Shaping a minibinder against a Methanospirillum response regulator

The target was a response regulator from Methanospirillum sp., possibly a single domain of the full protein. Its site combined a largely hydrophobic stretch of helices with a neighboring strand and loops that carried acidic side chains.

Target sequence: MIRILVVDDLEALLDVVKYILESNPDFEVDTAPSVDEALVLLEKHKYDIIISDYYMPEENGLEFLKQVRSMNLSIPFVIQTGHGDEITALEALQGGADFFLEKGSEGPLQYLAFTQIINLLVS

The starting design, a helical minibinder of 63 residues: MLSLREKARRMYLEIRRRYRRSKDPEKRRLYRRLRRFYKIMIKTGNEEVAREFVMVARRALKQ

Computed backbone of the complex, before any changes:
Amino acid sequence: MIRILVVDDLEALLDVVKYILESNPDFEVDTAPSVDEALVLLEKHKYDIIISDYYMPEENGLEFLKQVRSMNLSIPFVIQTGHGDEITALEALQGGADFFLEKGSEGPLQYLAFTQIINLLVS
Amino acid sequence: MLSLREKARRMYLEIRRRYRRSKDPEKRRLYRRLRRFYKIMIKTGNEEVAREFVMVARRALKQ
Repeated sequence: MIRILVVDDLEALLDVVKYILESNPDFEVDTAPSVDEALVLLEKHKYDIIISDYYMPEENGLEFLKQVRSMNLSIPFVIQTGHGDEITALEALQGGADFFLEKGSEGPLQYLAFTQIINLLVS
Repeated sequence: MLSLREKARRMYLEIRRRYRRSKDPEKRRLYRRLRRFYKIMIKTGNEEVAREFVMVARRALKQ
């Protein structure tokens, strides 16, 4: 059982993403609409991977990553961004992310391809 | 004309040459993340992952 935390301020997206990812029976997905709510979940549960949007109100995905690392958590951390290009894949990796994917034109269907990537990242 | 995967491979090998044993520990950490990214590209065969890797590798080589 791989436990996944997905963080994205677009709450309508979170329900769809959870549904898509949990089509893999080995995946258990929790969702959070903000960094603050994600941090509460991290205190209650152990996660094998975090997938975080970059552009969020108050704290972005790199700031969230820094907090996760300051908690002495080495959890695989994936950063996503919509379009904008406010952050590049190089900047995400330099900031400590383990992987980066731009949100694609497929919308939430992009998450169907994440099964193999998640399995590779969690080893 | 080089395929996307062959271009990515050549860029990865140059990144390894420059970054793997760099005196700068941040560059060594970046190398390890880029190596993992490259391996995911190879194992998935996913074309979007390959395009993203080439983009990130190009920027890393221009630093």

All structures and binding outcomes here were computed rather than measured. Each design was made from the parent, meaning the best design so far. Residues numbered up to 63 belong to the binder, and all higher numbers to the target.

In the starting model, helix 2 of the binder laid L30 and L34 against target L93, and F37 and I40 against target F99, while R36 formed a salt bridge with target D98. Helix 3 placed V56 on target A89 and L90, and E52 on target F100.

When R59K and Q63I were modeled together, the predicted stability of the complex was about the same. Lysine kept the positive charge and the contact with target T88, and also reached L90. At the binder's C terminus, isoleucine only grazed L90 and Q94, where glutamine had rested on L90. The parent was kept.

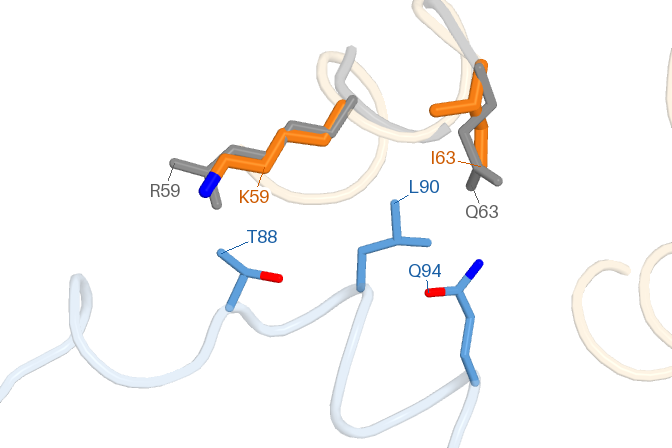
R59K and Q63I near target T88, L90 and Q94, with old side chains in gray, new ones in orange and target residues in blue. The close-ups each come from a single predicted structure, whose polar contacts are dashed; the discussion ignores those that don't recur across predictions.

With L30Q and E52I, predicted binding deteriorated relative to the parent. L30 had lain against target L90, L93 and Q94, and E52 against F100, close to the like charge of E102. The new complex could not be placed reliably. A polar glutamine plausibly suited the leucine patch poorly, but either substitution could have been responsible.

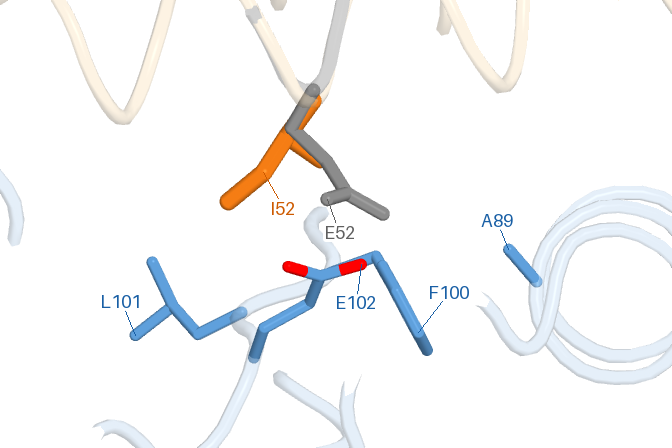
E52I with target A89, F100, L101 and E102.

For F37V and E48Q, the computed verdict was much improved binding. Valine still touched target F99, as phenylalanine had. Glutamine made a hydrogen bond to the backbone of target E102, which glutamate had scarcely reached. Elsewhere, I40 gained target I117 and M55 gained G84 and E86, while K43 lost its backbone hydrogen bond to Q116 and R59 left T88. A smaller side chain may have let the helices settle closer, and removing a negative charge near E102 may also have helped. Both substitutions were carried forward in the new parent.

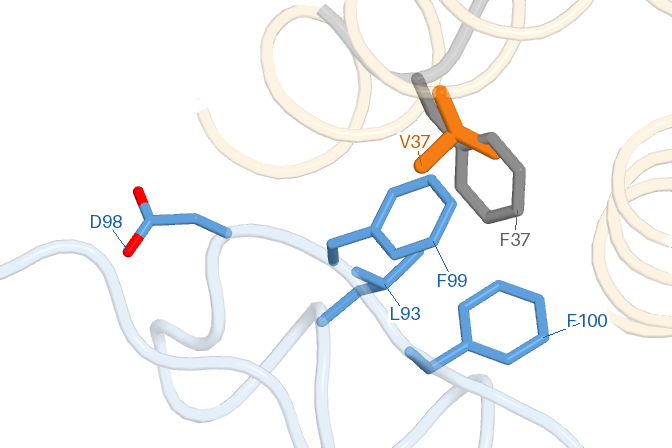
F37V with target L93, D98, F99 and F100.

The design carrying V37G and R59E was predicted to be an impaired binder. Glycine nearly gave up the contact with target F99, and it also tends to weaken helices. R59 by now lay along target E86, I87 and L90; glutamate kept those neighbors but put a negative charge beside E86. Neither substitution was retained.

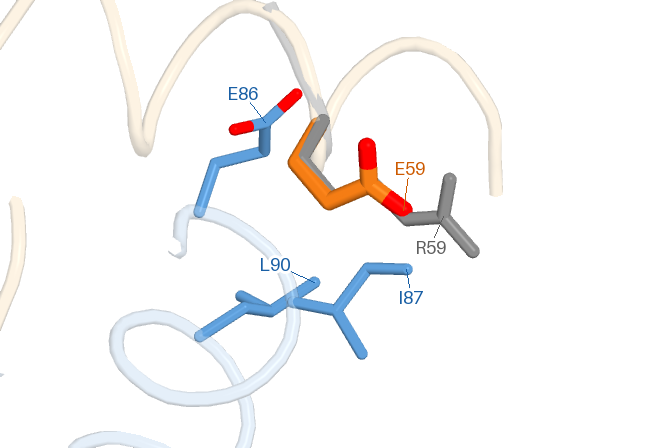
R59E with target E86, I87 and L90.

Modeling I40F with M55V strongly destabilized the predicted complex. I40 had sat among target F99, I117, L120 and L121, and M55 had stretched across G84, D85, E86 and F100. No dependable arrangement emerged, so it remained an inference that the ring was too bulky or the valine too short.

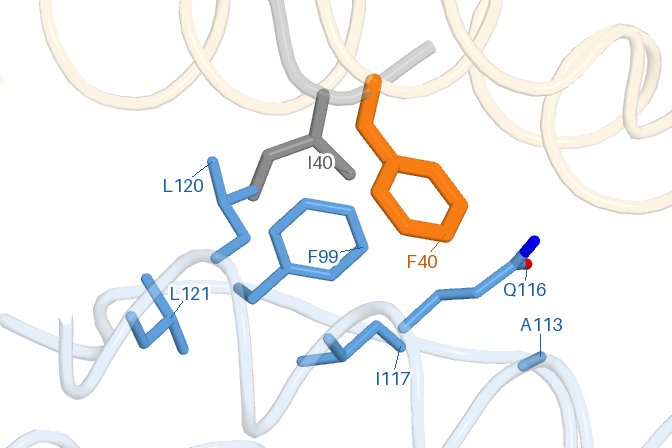
I40F with target F99, I117, L120 and L121.

With Q48R and V49H, binding was expected to fall below the parent's. Arginine kept the hydrogen bond to the target E102 backbone and added a salt bridge to E106 and a hydrogen bond to Q110. Histidine lay on I117 where valine had touched F99, and I40 lost I117 while E52 lost L101. The added polar contacts apparently did not make up for the disturbed packing.

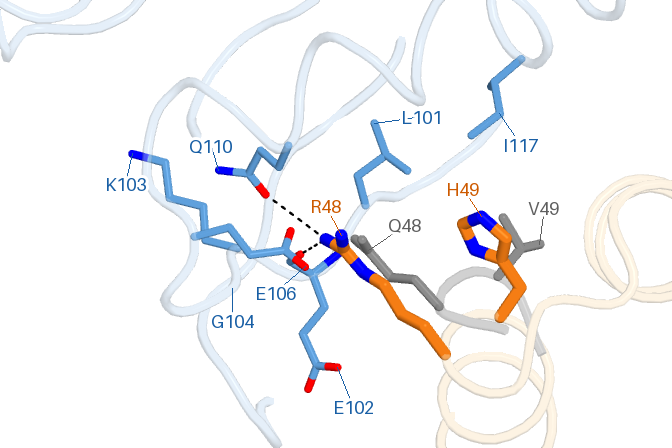
Q48R and V49H with target E102, E106, Q110 and I117.

The prediction for I40M and R59E was much worse binding. Methionine reached the same hydrophobic residues as isoleucine, but R36 lost its hold on target L121 and K43 came off L120. Glutamate again sat beside target E86, so both repulsion and a shift along helix 2 may have contributed.

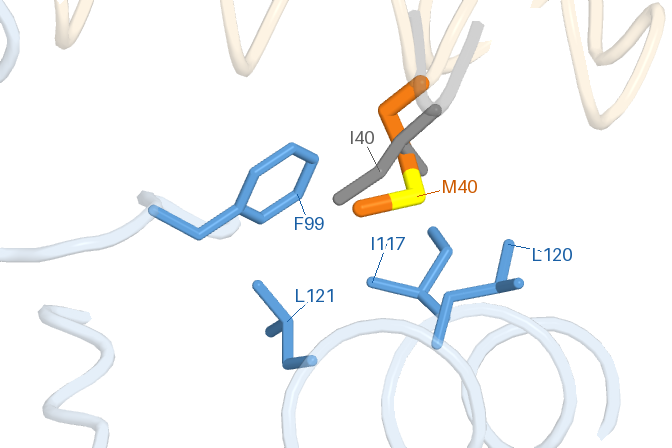
I40M with target F99, I117, L120 and L121.

Pairing I40M with T44N gave a severely impaired binder in the model. Asparagine replaced threonine's packing on target Q116 with a hydrogen bond and touched I117. Methionine again kept its neighbors, and the same R36 and K43 contacts disappeared. That repetition suggested that a flexible chain could not stand in for branched isoleucine, although I40M was never tested alone.

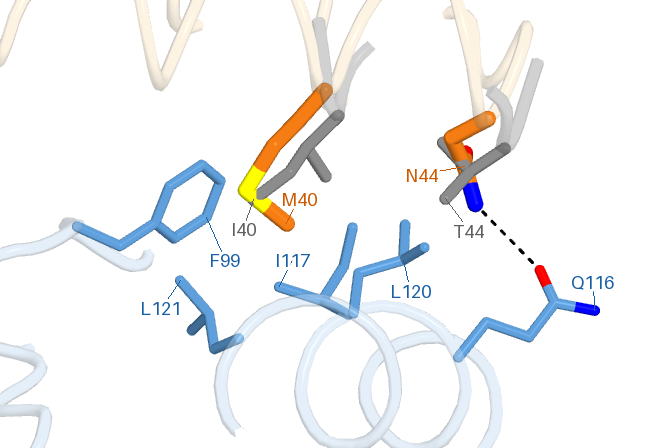
I40M and T44N with target F99, Q116, I117, L120 and L121.

When K43I and N46F were modeled, the predicted complex was stabilized. Isoleucine took over lysine's contact with target L120, offering it a wholly nonpolar partner. In the binder's loop, asparagine had only brushed target A113 and I117, whereas phenylalanine lay against both and against Q116. R58 gained a salt bridge to target E86, though R36 lost its contacts with L121. Covering more hydrophobic surface was the likely benefit, and this design became the parent.

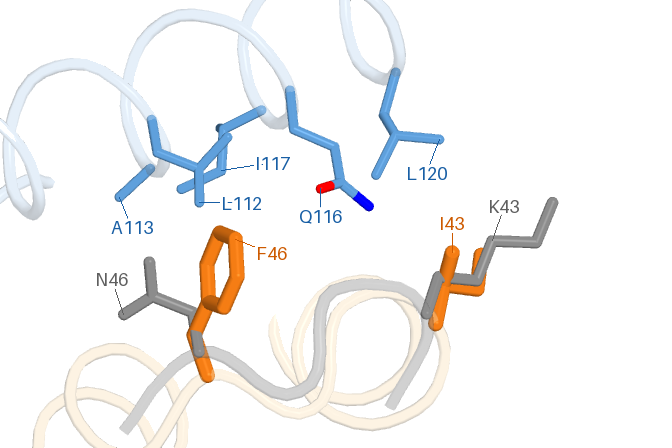
N46F and K43I with target A113, Q116, I117 and L120.

Against that parent, F53H and V56I made predicted binding deteriorate sharply. V56 had nestled among target A89, L90, L93 and F100, where an extra carbon may not have fitted. F53 had made no consistent contact with the target and may instead have supported the binder's own core. The new placement was too uncertain to check either idea.

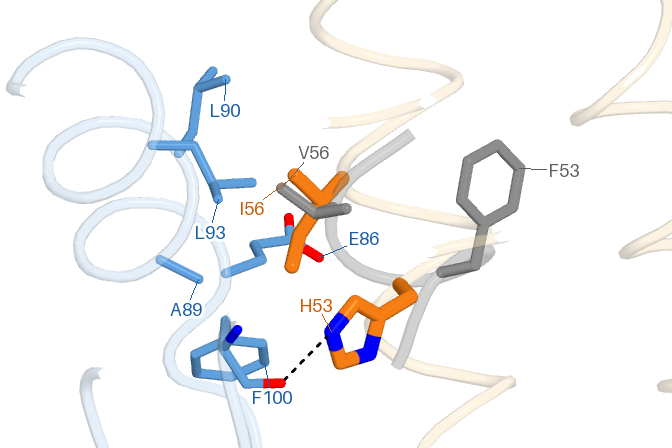
V56I and F53H with target A89, L90, L93 and F100.

For E52D and R59E, the computed verdict was weaker binding. In the parent, E52 lay along target F100, L101 and E102 and hydrogen bonded to the E102 backbone. The shorter aspartate kept F100 but lost that bond, leaving its charge close to E102. E59 again faced target E86, and the R58 salt bridge disappeared.

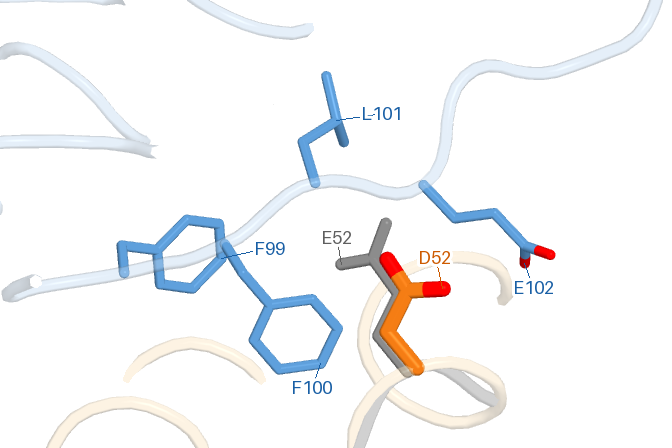
E52D with target F99, F100, L101 and E102.

The design combining E52D and F53H was predicted to be a far poorer binder. It found no trustworthy position on the target. Shortening residue 52 presumably cost its grip on the target strand, and histidine may have unsettled the binder's fold, though the contacts could not show this.

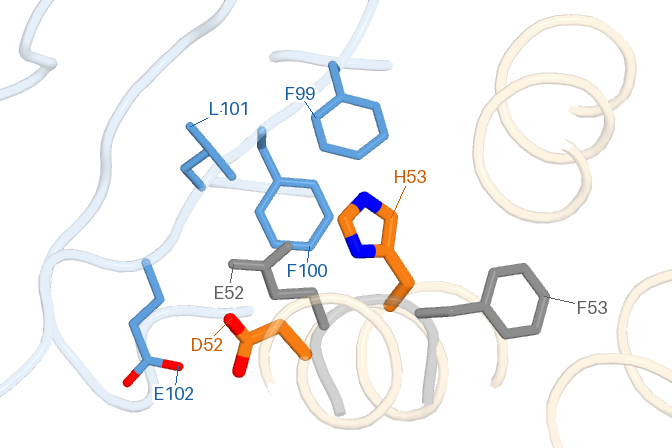
E52D and F53H with target F99, F100, L101 and E102.

When V37F and E52S were introduced, the modeled complex was greatly destabilized. The restored phenylalanine touched target F100 as well as F99, but serine lost the strand contacts and hardly reached E102. Packing also slipped between R33 and target L93, F46 and Q116, and M55 and G84, consistent with a broader change in how the binder sat.

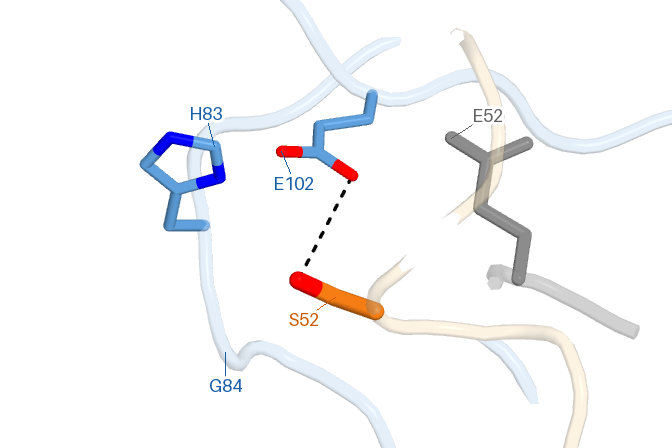
E52S with target H83, G84 and E102, the old binder superimposed on the new pose.

With T44N and A60R, expected binding fell far below the parent's. T44 had rested on target Q116, and A60 had just skimmed L90. Arginine may have been hard to accommodate there, but without a reliable model of the complex the cause stayed open.

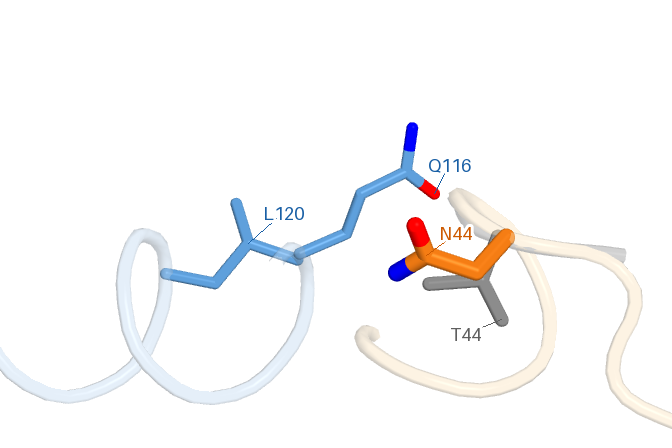
T44N with target Q116 and L120.

The prediction for T44N and E52K was greatly worsened binding. Asparagine touched target L120 instead of Q116. Lysine found hydrogen bonds to target T81 and the G82 backbone, but gave up L101 and the bond to the E102 backbone. I43 also lost L120, F46 lost A113 and M55 lost G84. New hydrogen bonds again seemed a poor exchange for packing.

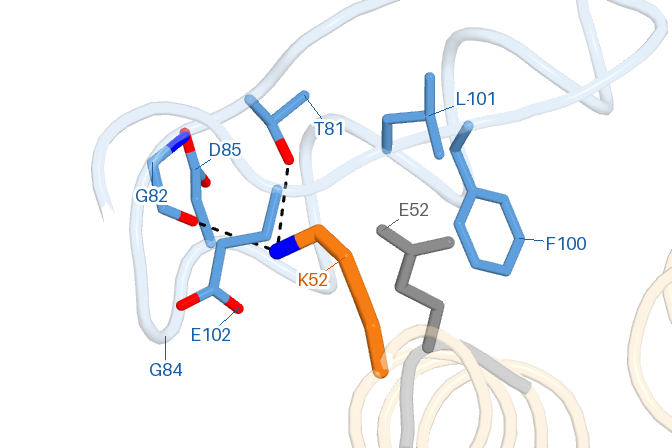
E52K with target T81, G82, F100, L101 and E102.

The V37G and F53H design was computed to be a severely impaired binder, with no well-defined placement. Glycine removed the side chain that had met target F99, while histidine made residue 53 more polar. Every design containing F53H fared far worse, which hinted at a structural role for the phenylalanine, though each carried a second substitution.

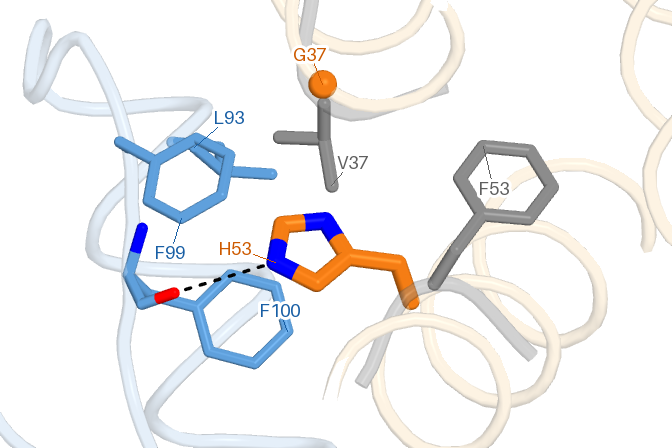
F53H and V37G with target L93, F99 and F100.

The best design overall carried F37V, K43I, N46F and E48Q. It was predicted to bind far better than the start, and its interface was modeled with confidence.

Final sequence: MLSLREKARRMYLEIRRRYRRSKDPEKRRLYRRLRRVYKIMIITGFEQVAREFVMVARRALKQ

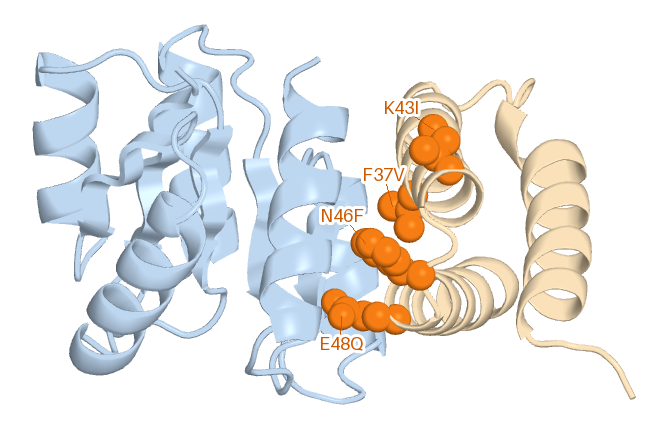
The whole final complex, with the target in pale blue, the binder in pale orange and the side chains changed from the start as orange spheres.

The predictions favored closely fitted hydrophobic side chains: V37, I40 and V49 around target F99, I43 and F46 along the helix bearing I117 and L120, and L30, L34 and V56 around L93. Valine appeared to be a good size at 37, with phenylalanine too large and glycine too small. Around this center, the favored design kept glutamate at 52 to reach the target E102 backbone, methionine at 55 across the G84 loop, and arginines at 36, 58 and 59 near target D98 and E86. Neutral glutamine stayed at 48, although it was not among the final model's main contacts.

Because substitutions came in pairs, these preferences remained inferences. Within that limit, the predictions argued against an acid at 59, a shorter or differently charged residue at 52, larger side chains at 40 or 56, asparagine at 44, and polar replacements for L30, V49 or F53. They gave little reward for extra hydrogen bonds when the existing packing was disturbed.